The target is the FHA domain-containing protein of Sessilibacter corallicola.

Target sequence: MTVPSVKENLSQWSLVANDSWIKGQRFQLAKGAQTIGRSTDATLTFPSKHLSRLHAEITVSEDFLFVTDLKSANGTFVNGKLINSAKIKPGDHIRFDQFSFVVEGPQNHA

Starting antibody Fv, numbered sequentially along each chain: VH: QVQLQQSRAELARPGASVKMSCKASGYTFTEHSMQWVKQRPGQALEWIGYIIPFSGRTKNNQKFKDKATLTADKSSSTAYMQLSSLTSDDSAVYYCAREGAIDHYWGQGTTLTVSS VL: DIVLTQSPAILSVTPGDSVSLSCRASQSVGKSRHWYQQRSHESPRLLITYTSYLASGIPSRFSGNGSGTDFTLNINSVETEDFGMYFCQQDNDEGSTFGGGTKLEIK

In silico complex, binder last:
């Protein structure tokens, strides 16, 4: 039985920062639904005034990662394309405002 | 093709509750959020809230916090909105809308009439 | 809450005219600003999303711009099917609001 908490039920999925001052930092995702945003209520919190308080929801399932924009002020982009929701595969690029990430997952082999 | 089929017009008395449906077809229901919007006759659109069927997350306009309850049934690809404690001010057309970034699809609307 | 004020309330034009519809927010908003068309007895139709992105299937005579508190829908060479209501919308951390609408009608 897993106890719900930040990072306790971690997955094989990670976001690796692709640019900005956090380039190269790895953010391992928990299984299930989590949020990214400016607010400390978000699971992944980044201090940026251009990032919405709760910008997007990231949901990890067994076989895929799913991202949904939460009506953010500046949008969510996958592989350069504005999205509302998207199914994500390893190697995809996700951008929340100015923060860009490359997705790593179970089958992300070079 | 994407279609959102909304439930039939409702006639209700003040104080009652109604539950409207929005059945989705032509896409994977869990891969898109669903919005709900109110429009009184001859008036502007008013955002009620959204639901993310995949996670069950909802957010309501504060104005509708105690008025509207949004749910979804993944197995039937159907979103629901329940309106409670009806008053004449609730008489309106209610739309569901599946949002994409540039691909929006709207249901045909459900008309609710609340009268004594 | 953010109030969106649309102007003018009614815009009377001849087909072939080019027009601009204005939406002003009560405070500065991000890029999540959208425009919808609604013809009589129809559901709304997305025209412009995130200030300037043209929605799928919308003719290029429609365009959008704006910053801060002001954003604009432009219609280059109005066609007869363009008459109807136009609504602006914005999103923020508190949710979404719509403007009161502009009626585009034949002169």
């Amino acid at each position: 039985m897993t106890v719900p908490s930040v990072k306790e039920n971690l997955s094989q999925w990670s976001l690796v920062a692709n640019d900005s001052w956090i380039k190269g930092q790895r953010f391992q995702l928990a299984k299930g639904a989590q949020t990214i945003g400016r607010s400390t209520d978000a699971t992944l919190t980044f201090p940026s005034k251009h990032l919405s308080r709760l910008h997007a929801e990231i949901t990890v399932s067994e076989d895929f990662l799913f991202v949904t924009d939460l009506k953010s002020a500046n949008g969510t982009f996958v592989n350069g394309k504005l999205i509302n929701s998207a199914k994500i595969k390893p190697g995809d690029h996700i951008r929340f405002d100015q923060f860009s990430f490359v997705v790593e997952g179970p089958q992300n082999h070079a | 093709q994407v279609q959102l089929q909304q439930s039939r017009a409702e006639l209700a008395r003040p104080g009652a509750s109604v539950k409207m449906s929005c059945k989705a077809s032509g896409y994977t229901f869990t891969e898109h959020s669903m919005q709900w919007v109110k429009q009184r006759p001859g008036q502007a659109l008013e955002w009620i809230g959204y639901i993310i069927p995949f996670s069950g997350r909802t957010k309501n306009n504060q104005k509708f916090k105690d008025k509207a309850t949004l749910t979804a049934d993944k197995s039937s690809s159907t979103a629901y909105m329940q309106l409670s404690s009806l008053t004449s001010d609730d008489s309106a057309v209610y739309y569901c809308a599946r949002e994409g970034a540039i691909d929006h699809y709207w249901g045909q609307g459900t008309t609710l009439t609340v009268s004594s | 809450d953010i109030v969106l004020t649309q102007s003018p309330a009614i815009l009377s034009v001849t087909p072939g005219d080019s027009v601009s519809l204005s939406c002003r927010a009560s405070q500065s908003v991000g890029k999540s600003r959208h425009w919808y068309q609604q013809r009589s007895h129809e559901s709304p139709r997305l025209l412009i999303t995130y200030t300037s992105y043209l929605a799928s299937g919308i003719p290029s005579r429609f365009s959008g711009n704006g910053s801060g508190t002001d954003f604009t829908l432009n219609i280059n060479s109005v066609e007869t099917e363009d008459f109807g209501m136009y609504f602006c919308q914005q999103d923020n951390d508190e949710g979404s609001t719509f403007g009161g609408g502009t009626k585009l009608e034949i002169k």

All structures and outcomes here come from predicting and comparing interfaces, not from measurement.

## Mutant 1

Heavy E31 touches target F66 and forms a salt bridge with K87, heavy Y50 lies against target L70 and K71, and heavy I52 meets target T68. How does heavy E31D/Y50I/I52R compare with the starting design, the initial reference?

It ranks far worse and cannot be placed reliably. Losing the aromatic ring or crowding in an arginine may be responsible, but no change is tested alone.

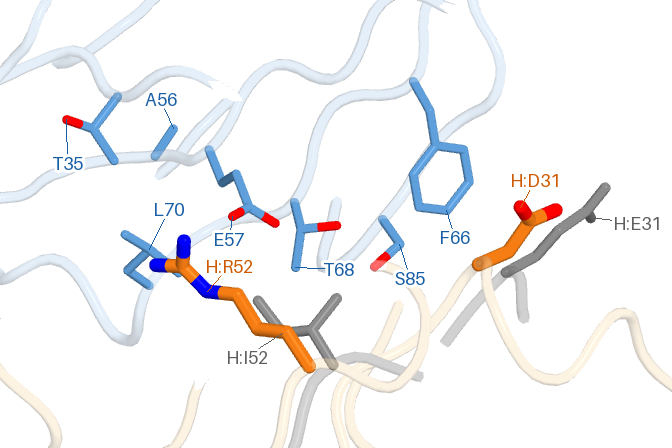
Heavy E31D/I52R laid onto the reference pose near target E57, F66 and T68, with old side chains gray, new ones orange and target residues blue. Only one of the repeated predictions is pictured each time, with dashes for its possible hydrogen bonds; the text goes by what most predictions agree on, which may be fewer bonds.

## Mutant 2

Heavy R57 pairs with target E57 and touches L70. Light Y50 hydrogen-bonds to target D69 and the S72 backbone, resting against N74, G75 and L82. What does heavy R57K with light Y50W do?

Predicted affinity is much lower, and the pose is uncertain. Charge and aromatic character are preserved, so shape or hydrogen-bond geometry probably matters at one or both sites.

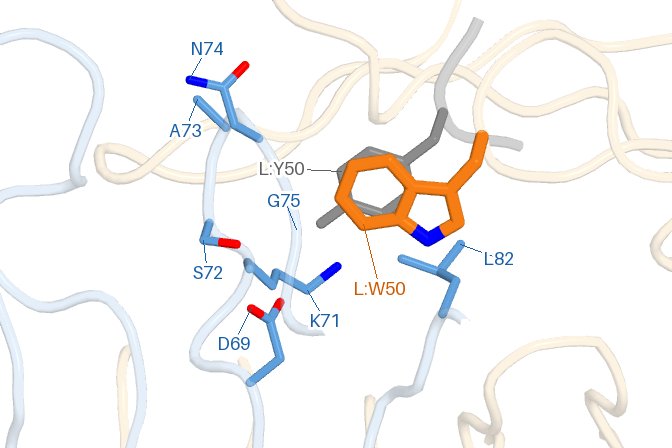
Light Y50W beside target D69, S72, N74 and L82.

## Mutant 3

Light K31 shares a backbone hydrogen bond with target A73, while light D93 pairs with target R38 and bonds to the R53 backbone. Where does light K31N/D93E rank?

It scores below the reference. Light N31 adds a hydrogen bond to target N74, as does light S96 to target K71. Light E93 forms salt bridges with target R38 and R53 but loses the backbone bond, which may suit the shorter aspartate.

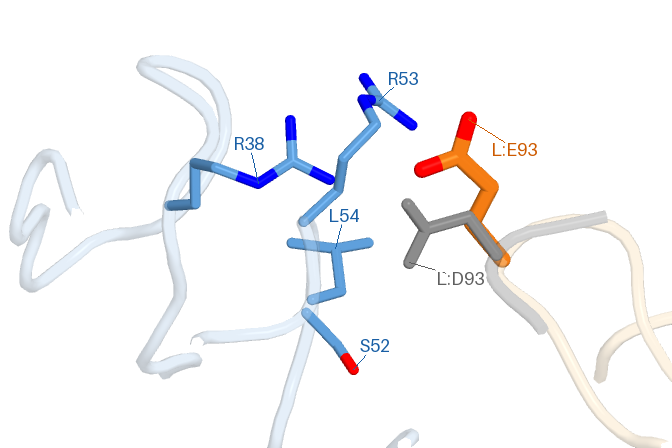
Light D93E with target R38, S52 and R53.

## Mutant 4

Heavy I102 has no steady contact, and light N92 only grazes target K71. What follows from heavy I102F with light N92S?

The mutant ranks better and becomes the reference. Heavy F102 reaches target L82, light S92 stays marginal, and light Y50 shifts its hydrogen bonding to the target N74 backbone. Added hydrophobic contact from the ring is a plausible cause, though the serine may contribute.

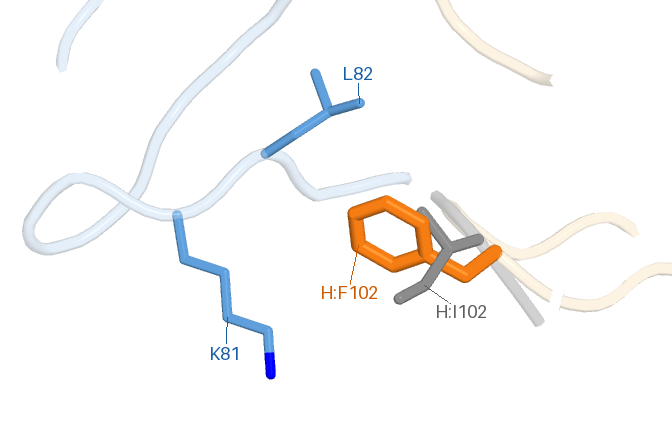
Heavy I102F next to target K81 and L82.

## Mutant 5

Heavy S55 hydrogen-bonds to target E57, and light G30 skims target A73 and N74. How does heavy S55T with light G30V fare?

It scores far below the reference, with no dependable pose. Both new side chains branch near the backbone, which may crowd the loops or restrict their shapes.

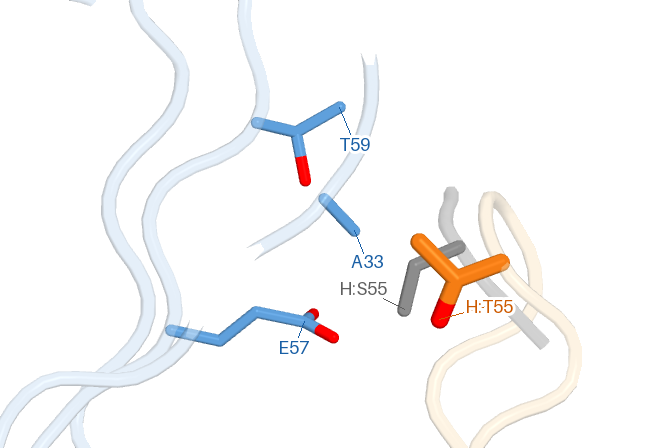
Heavy S55T overlaid on the reference pose by target A33, E57 and T59.

## Mutant 6

Heavy S33 hydrogen-bonds to target N84, and light S92 brushes target K71. What happens with heavy S33D and the reversion light S92N?

The pair ranks far worse, and its placement is unresolved. Since light N92 is compatible with the starting pose, suspicion falls mainly on the new charge at heavy 33, near target D69.

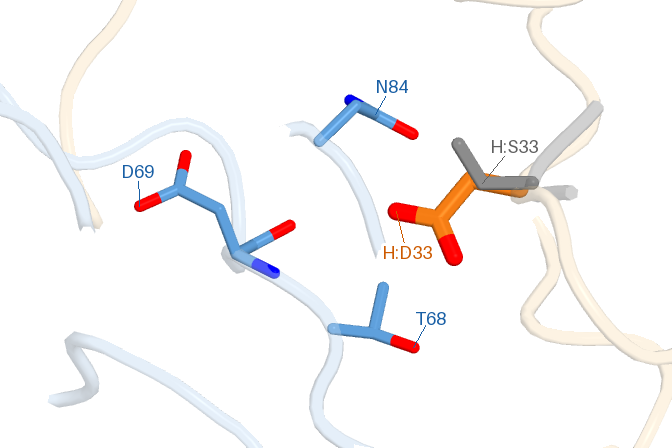
Heavy S33D laid onto the reference pose beside target T68, D69 and N84.

## Mutant 7

Light S32 bonds to the backbone of target S72 and A73, light Y50 contacts target N74, F77 and L82, and light D93 engages target R38, S52 and R53. What is the effect of light S32N/Y50N/D93G?

Predicted affinity is far lower, and no trustworthy pose emerges. Removing an aromatic surface and a salt bridge together probably costs too much.

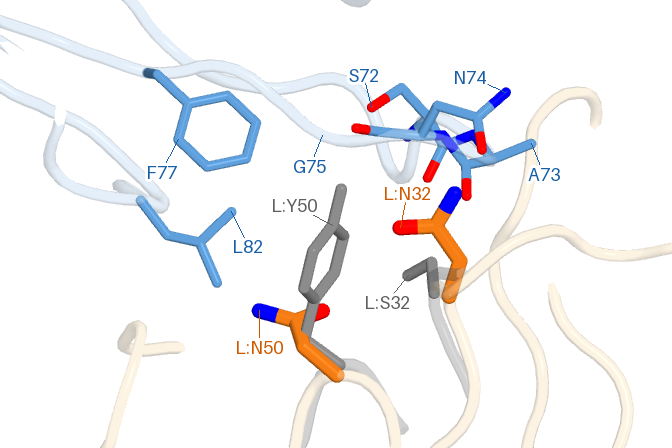
Light S32N/Y50N superimposed on the reference pose with target A73, N74, F77 and L82.

## Mutant 8

Heavy S33 hydrogen-bonds to target N84, and light D91 forms a salt bridge with target K71. How does heavy S33T with light D91S compare?

It scores above the reference, and both changes carry forward. Heavy T33 only grazes target T68 and N84, while heavy E99 picks up a hydrogen bond to target N84. Light S91 still touches target K71. That lysine already pairs with heavy E99, so a second acid may not repay the cost of burial, although neither change is isolated.

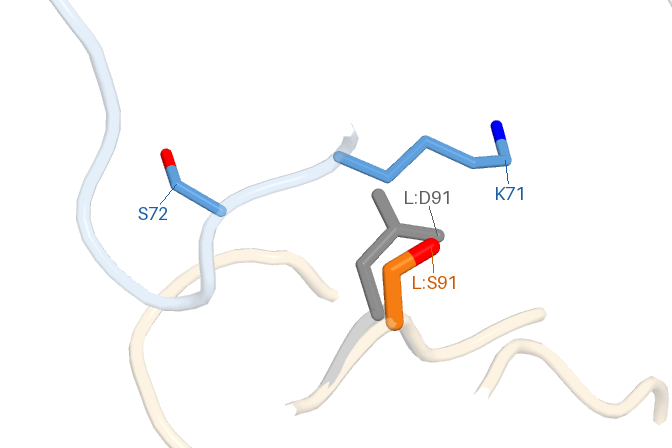
Light D91S with target K71 and S72.

## Mutant 9

Heavy R57 and light D93 form salt bridges with target E57 and R38, respectively. Where does heavy R57H with light D93Q land?

It ranks far worse. Heavy H57 still touches target E57 and light Q93 touches target R53, but both bridges vanish, as does heavy W47's contact with target K71. Contact without complementary charge seems a poor substitute.

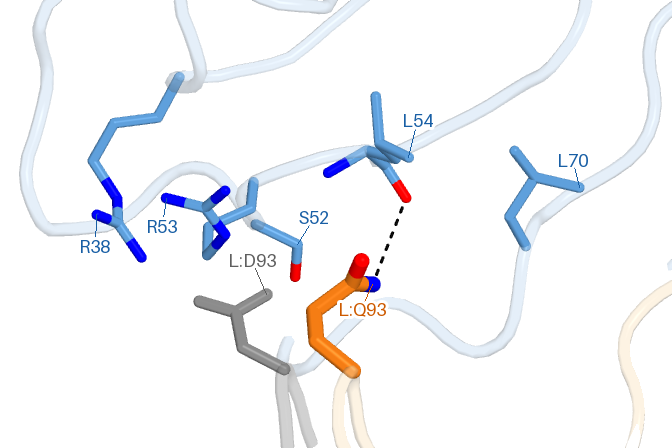
Light D93Q among target R38, S52 and R53.

## Mutant 10

Heavy S55 and R57 both engage target E57, while light Y50 bonds to target D69 and S72 and rests against L82. What comes of heavy S55T/R57A with light Y50N?

The mutant scores far below the reference and has no reliable placement. Alanine cannot keep the salt bridge and asparagine lacks the ring, so several losses may add up.

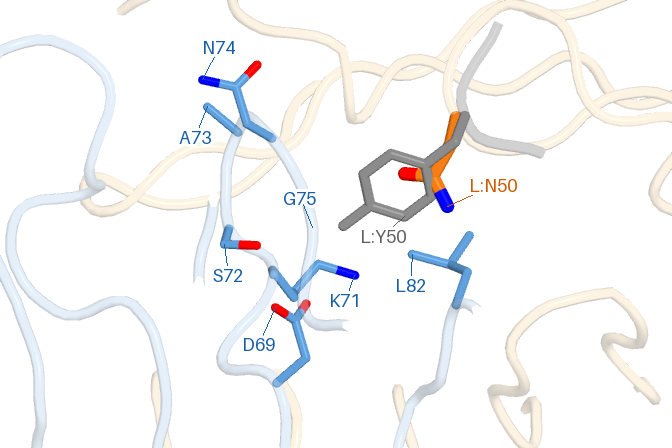
Light Y50N near target D69, S72, N74 and L82.

## Mutant 11

Heavy E31 contacts target F66, S85 and K87, light K31 bonds through its backbone to target A73 and N74, and light S91 touches target K71. How does heavy E31D with light K31D/S91D rank?

It ranks far worse, leaving the pose in doubt. Light D91 appears in earlier well-defined complexes, so the acid at light 31, or the combined negative charge, may be the trouble.

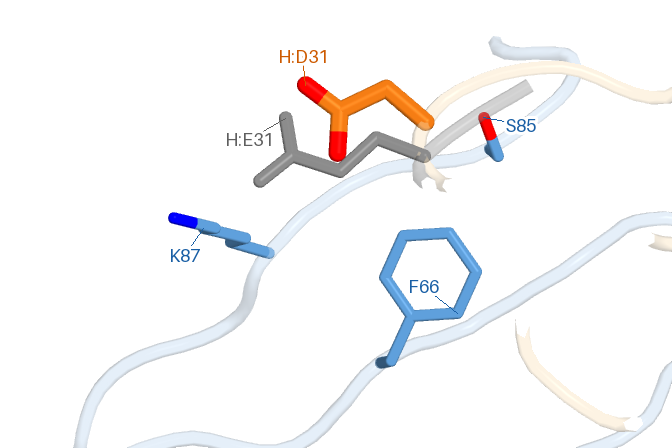
Heavy E31D overlaid on the reference pose with target F66, S85 and K87.

## Mutant 12

Heavy Y50 lies against target L70 and K71, and light S96 just reaches that lysine. What does heavy Y50A with light S96F yield?

Predicted affinity is much lower. Light F96 meets target K71, but heavy A50 has no steady contact, heavy W47 loses target K71, and heavy R57 loses target L70. The new ring apparently cannot replace the old one.

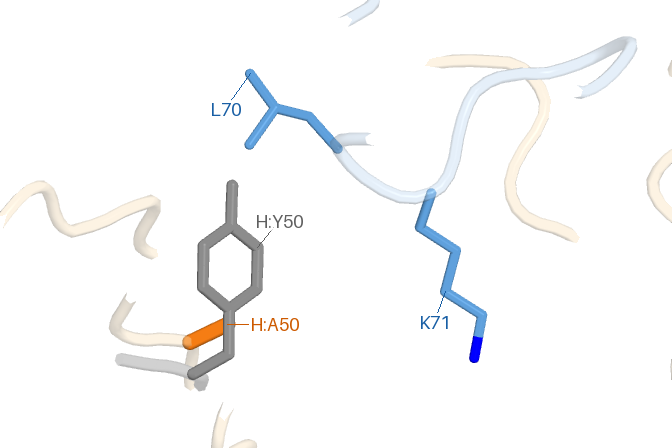
Heavy Y50A beside target L70 and K71.

## Mutant 13

Heavy E31 touches target F66 and pairs with K87, heavy H104 has no steady contact, and light K31 holds target A73 and N74 through its backbone. How does heavy E31D/H104Q with light K31I fare?

It ranks better, and all three changes enter the reference. Heavy D31 gives up target F66 but keeps the salt bridge. Light I31 retains the backbone bonds and also nestles against target N74. That contact may help, but the credit cannot be assigned to one change.

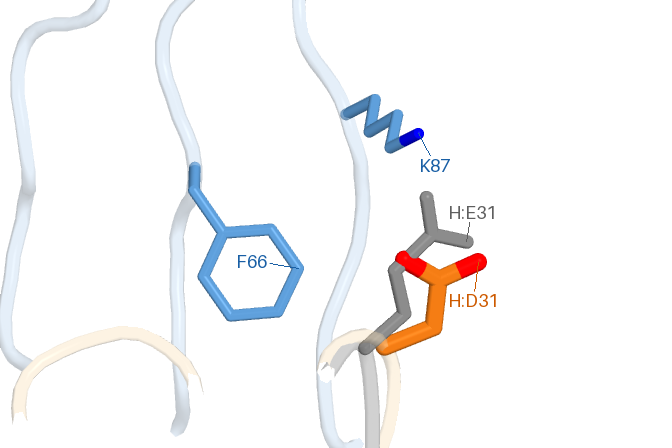
Heavy E31D with target F66 and K87.

## Mutant 14

Heavy D31 pairs with target K87 and bonds to S85, while light I31 rests against target N74. What results from heavy D31N with light I31L?

The pair scores far below the reference. Heavy N31 merely brushes target F66 and S85. Light L31 keeps its backbone bonds without the close fit against target N74, and light Y53 loses target L82. The missing charge and altered branching could both matter.

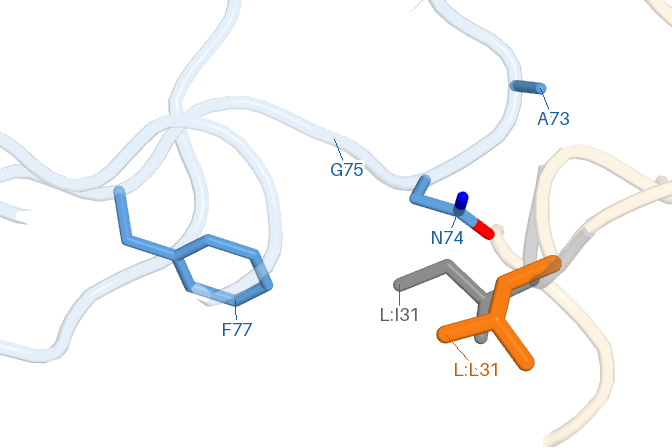
Light I31L by target A73, N74 and F77.

## Mutant 15

Heavy Q35 hydrogen-bonds to target K71, heavy I52 touches target T68, and light I31 engages target A73 and N74. Where does heavy Q35Y/I52T with light I31M stand?

Its predicted affinity is far lower. Light M31 preserves the isoleucine's contacts, but heavy Y35 touches target K71 without a hydrogen bond, and heavy T52 trades target T68 for a bond to E57. Heavy D31 also loses its salt bridge. The heavy changes look the likelier cause, perhaps through crowding around target K71.

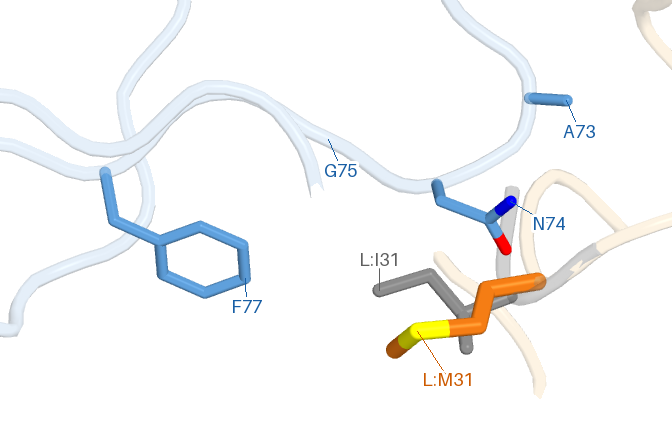
Light I31M alongside target A73, N74 and F77.

## Mutant 16

Heavy F54 sits against target T59, F64 and F66, and heavy R57 pairs with target E57. What does heavy F54Y/R57Q do?

It ranks far worse. The pose shifts, neither new residue makes steady contact, and heavy F102 leaves target L82. A hydroxyl may suit the largely hydrophobic patch poorly, and glutamine cannot supply the salt bridge.

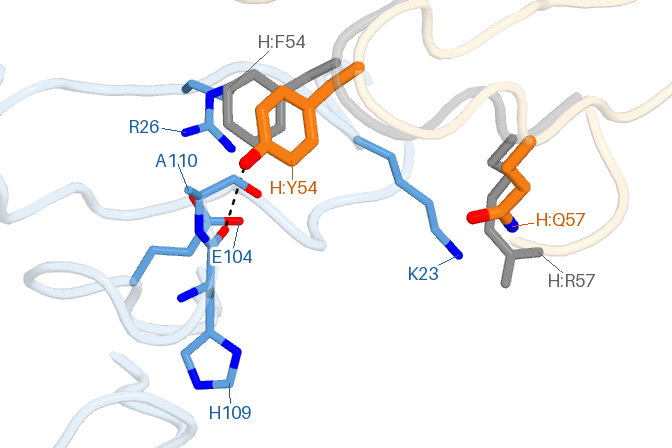
Heavy F54Y/R57Q with the reference binder laid onto the mutant's pose, showing target K23, R26, E104 and H109.

## What the predictions favor

The best design is mutant 13, which ranks far better than the start and has a confidently predicted interface. It carries heavy E31D/S33T/I102F/H104Q and light K31I/D91S/N92S.

Final sequence: VH: QVQLQQSRAELARPGASVKMSCKASGYTFTDHTMQWVKQRPGQALEWIGYIIPFSGRTKNNQKFKDKATLTADKSSSTAYMQLSSLTSDDSAVYYCAREGAFDQYWGQGTTLTVSS VL: DIVLTQSPAILSVTPGDSVSLSCRASQSVGISRHWYQQRSHESPRLLITYTSYLASGIPSRFSGNGSGTDFTLNINSVETEDFGMYFCQQSSDEGSTFGGGTKLEIK

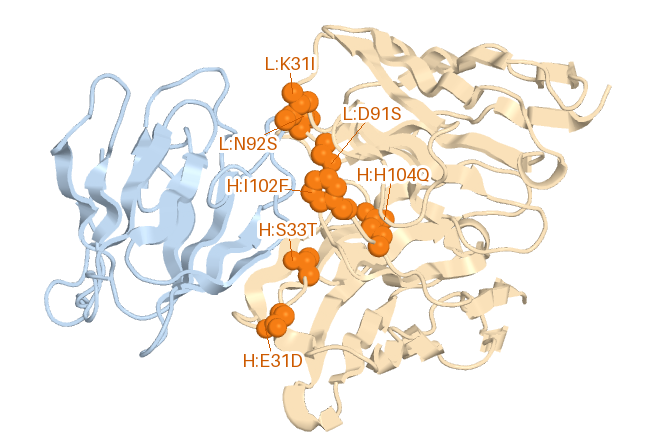
The final complex, with the target pale blue, the binder pale orange and side chains that differ from the start as orange spheres.

The predictions favor matched charges: an acid at heavy 31 for target K87, arginine at heavy 57 for target E57, and aspartate at light 93 for target R38 and the R53 backbone. Target K71 takes a salt bridge from heavy E99, a hydrogen bond from heavy Q35 and aromatic cover from heavy W47 and Y50, with small, neutral serines at light 91 and 96.

They also favor hydrophobic surfaces: heavy F54 against target F64 and F66, heavy I52 against target T68, and heavy A101 and F102 with light Y50 and Y53 around target L82. Light 31 and 32 hold target A73 backbone to backbone, with isoleucine and serine there in the best design.

Mutants rank worse when they neutralize heavy 31, heavy 57 or light 93, replace the tyrosine at either position 50, add acid at heavy 33 or light 31, or enlarge heavy Q35, heavy S55 or light G30. Because every mutant combines changes, these preferences at single positions remain inferences.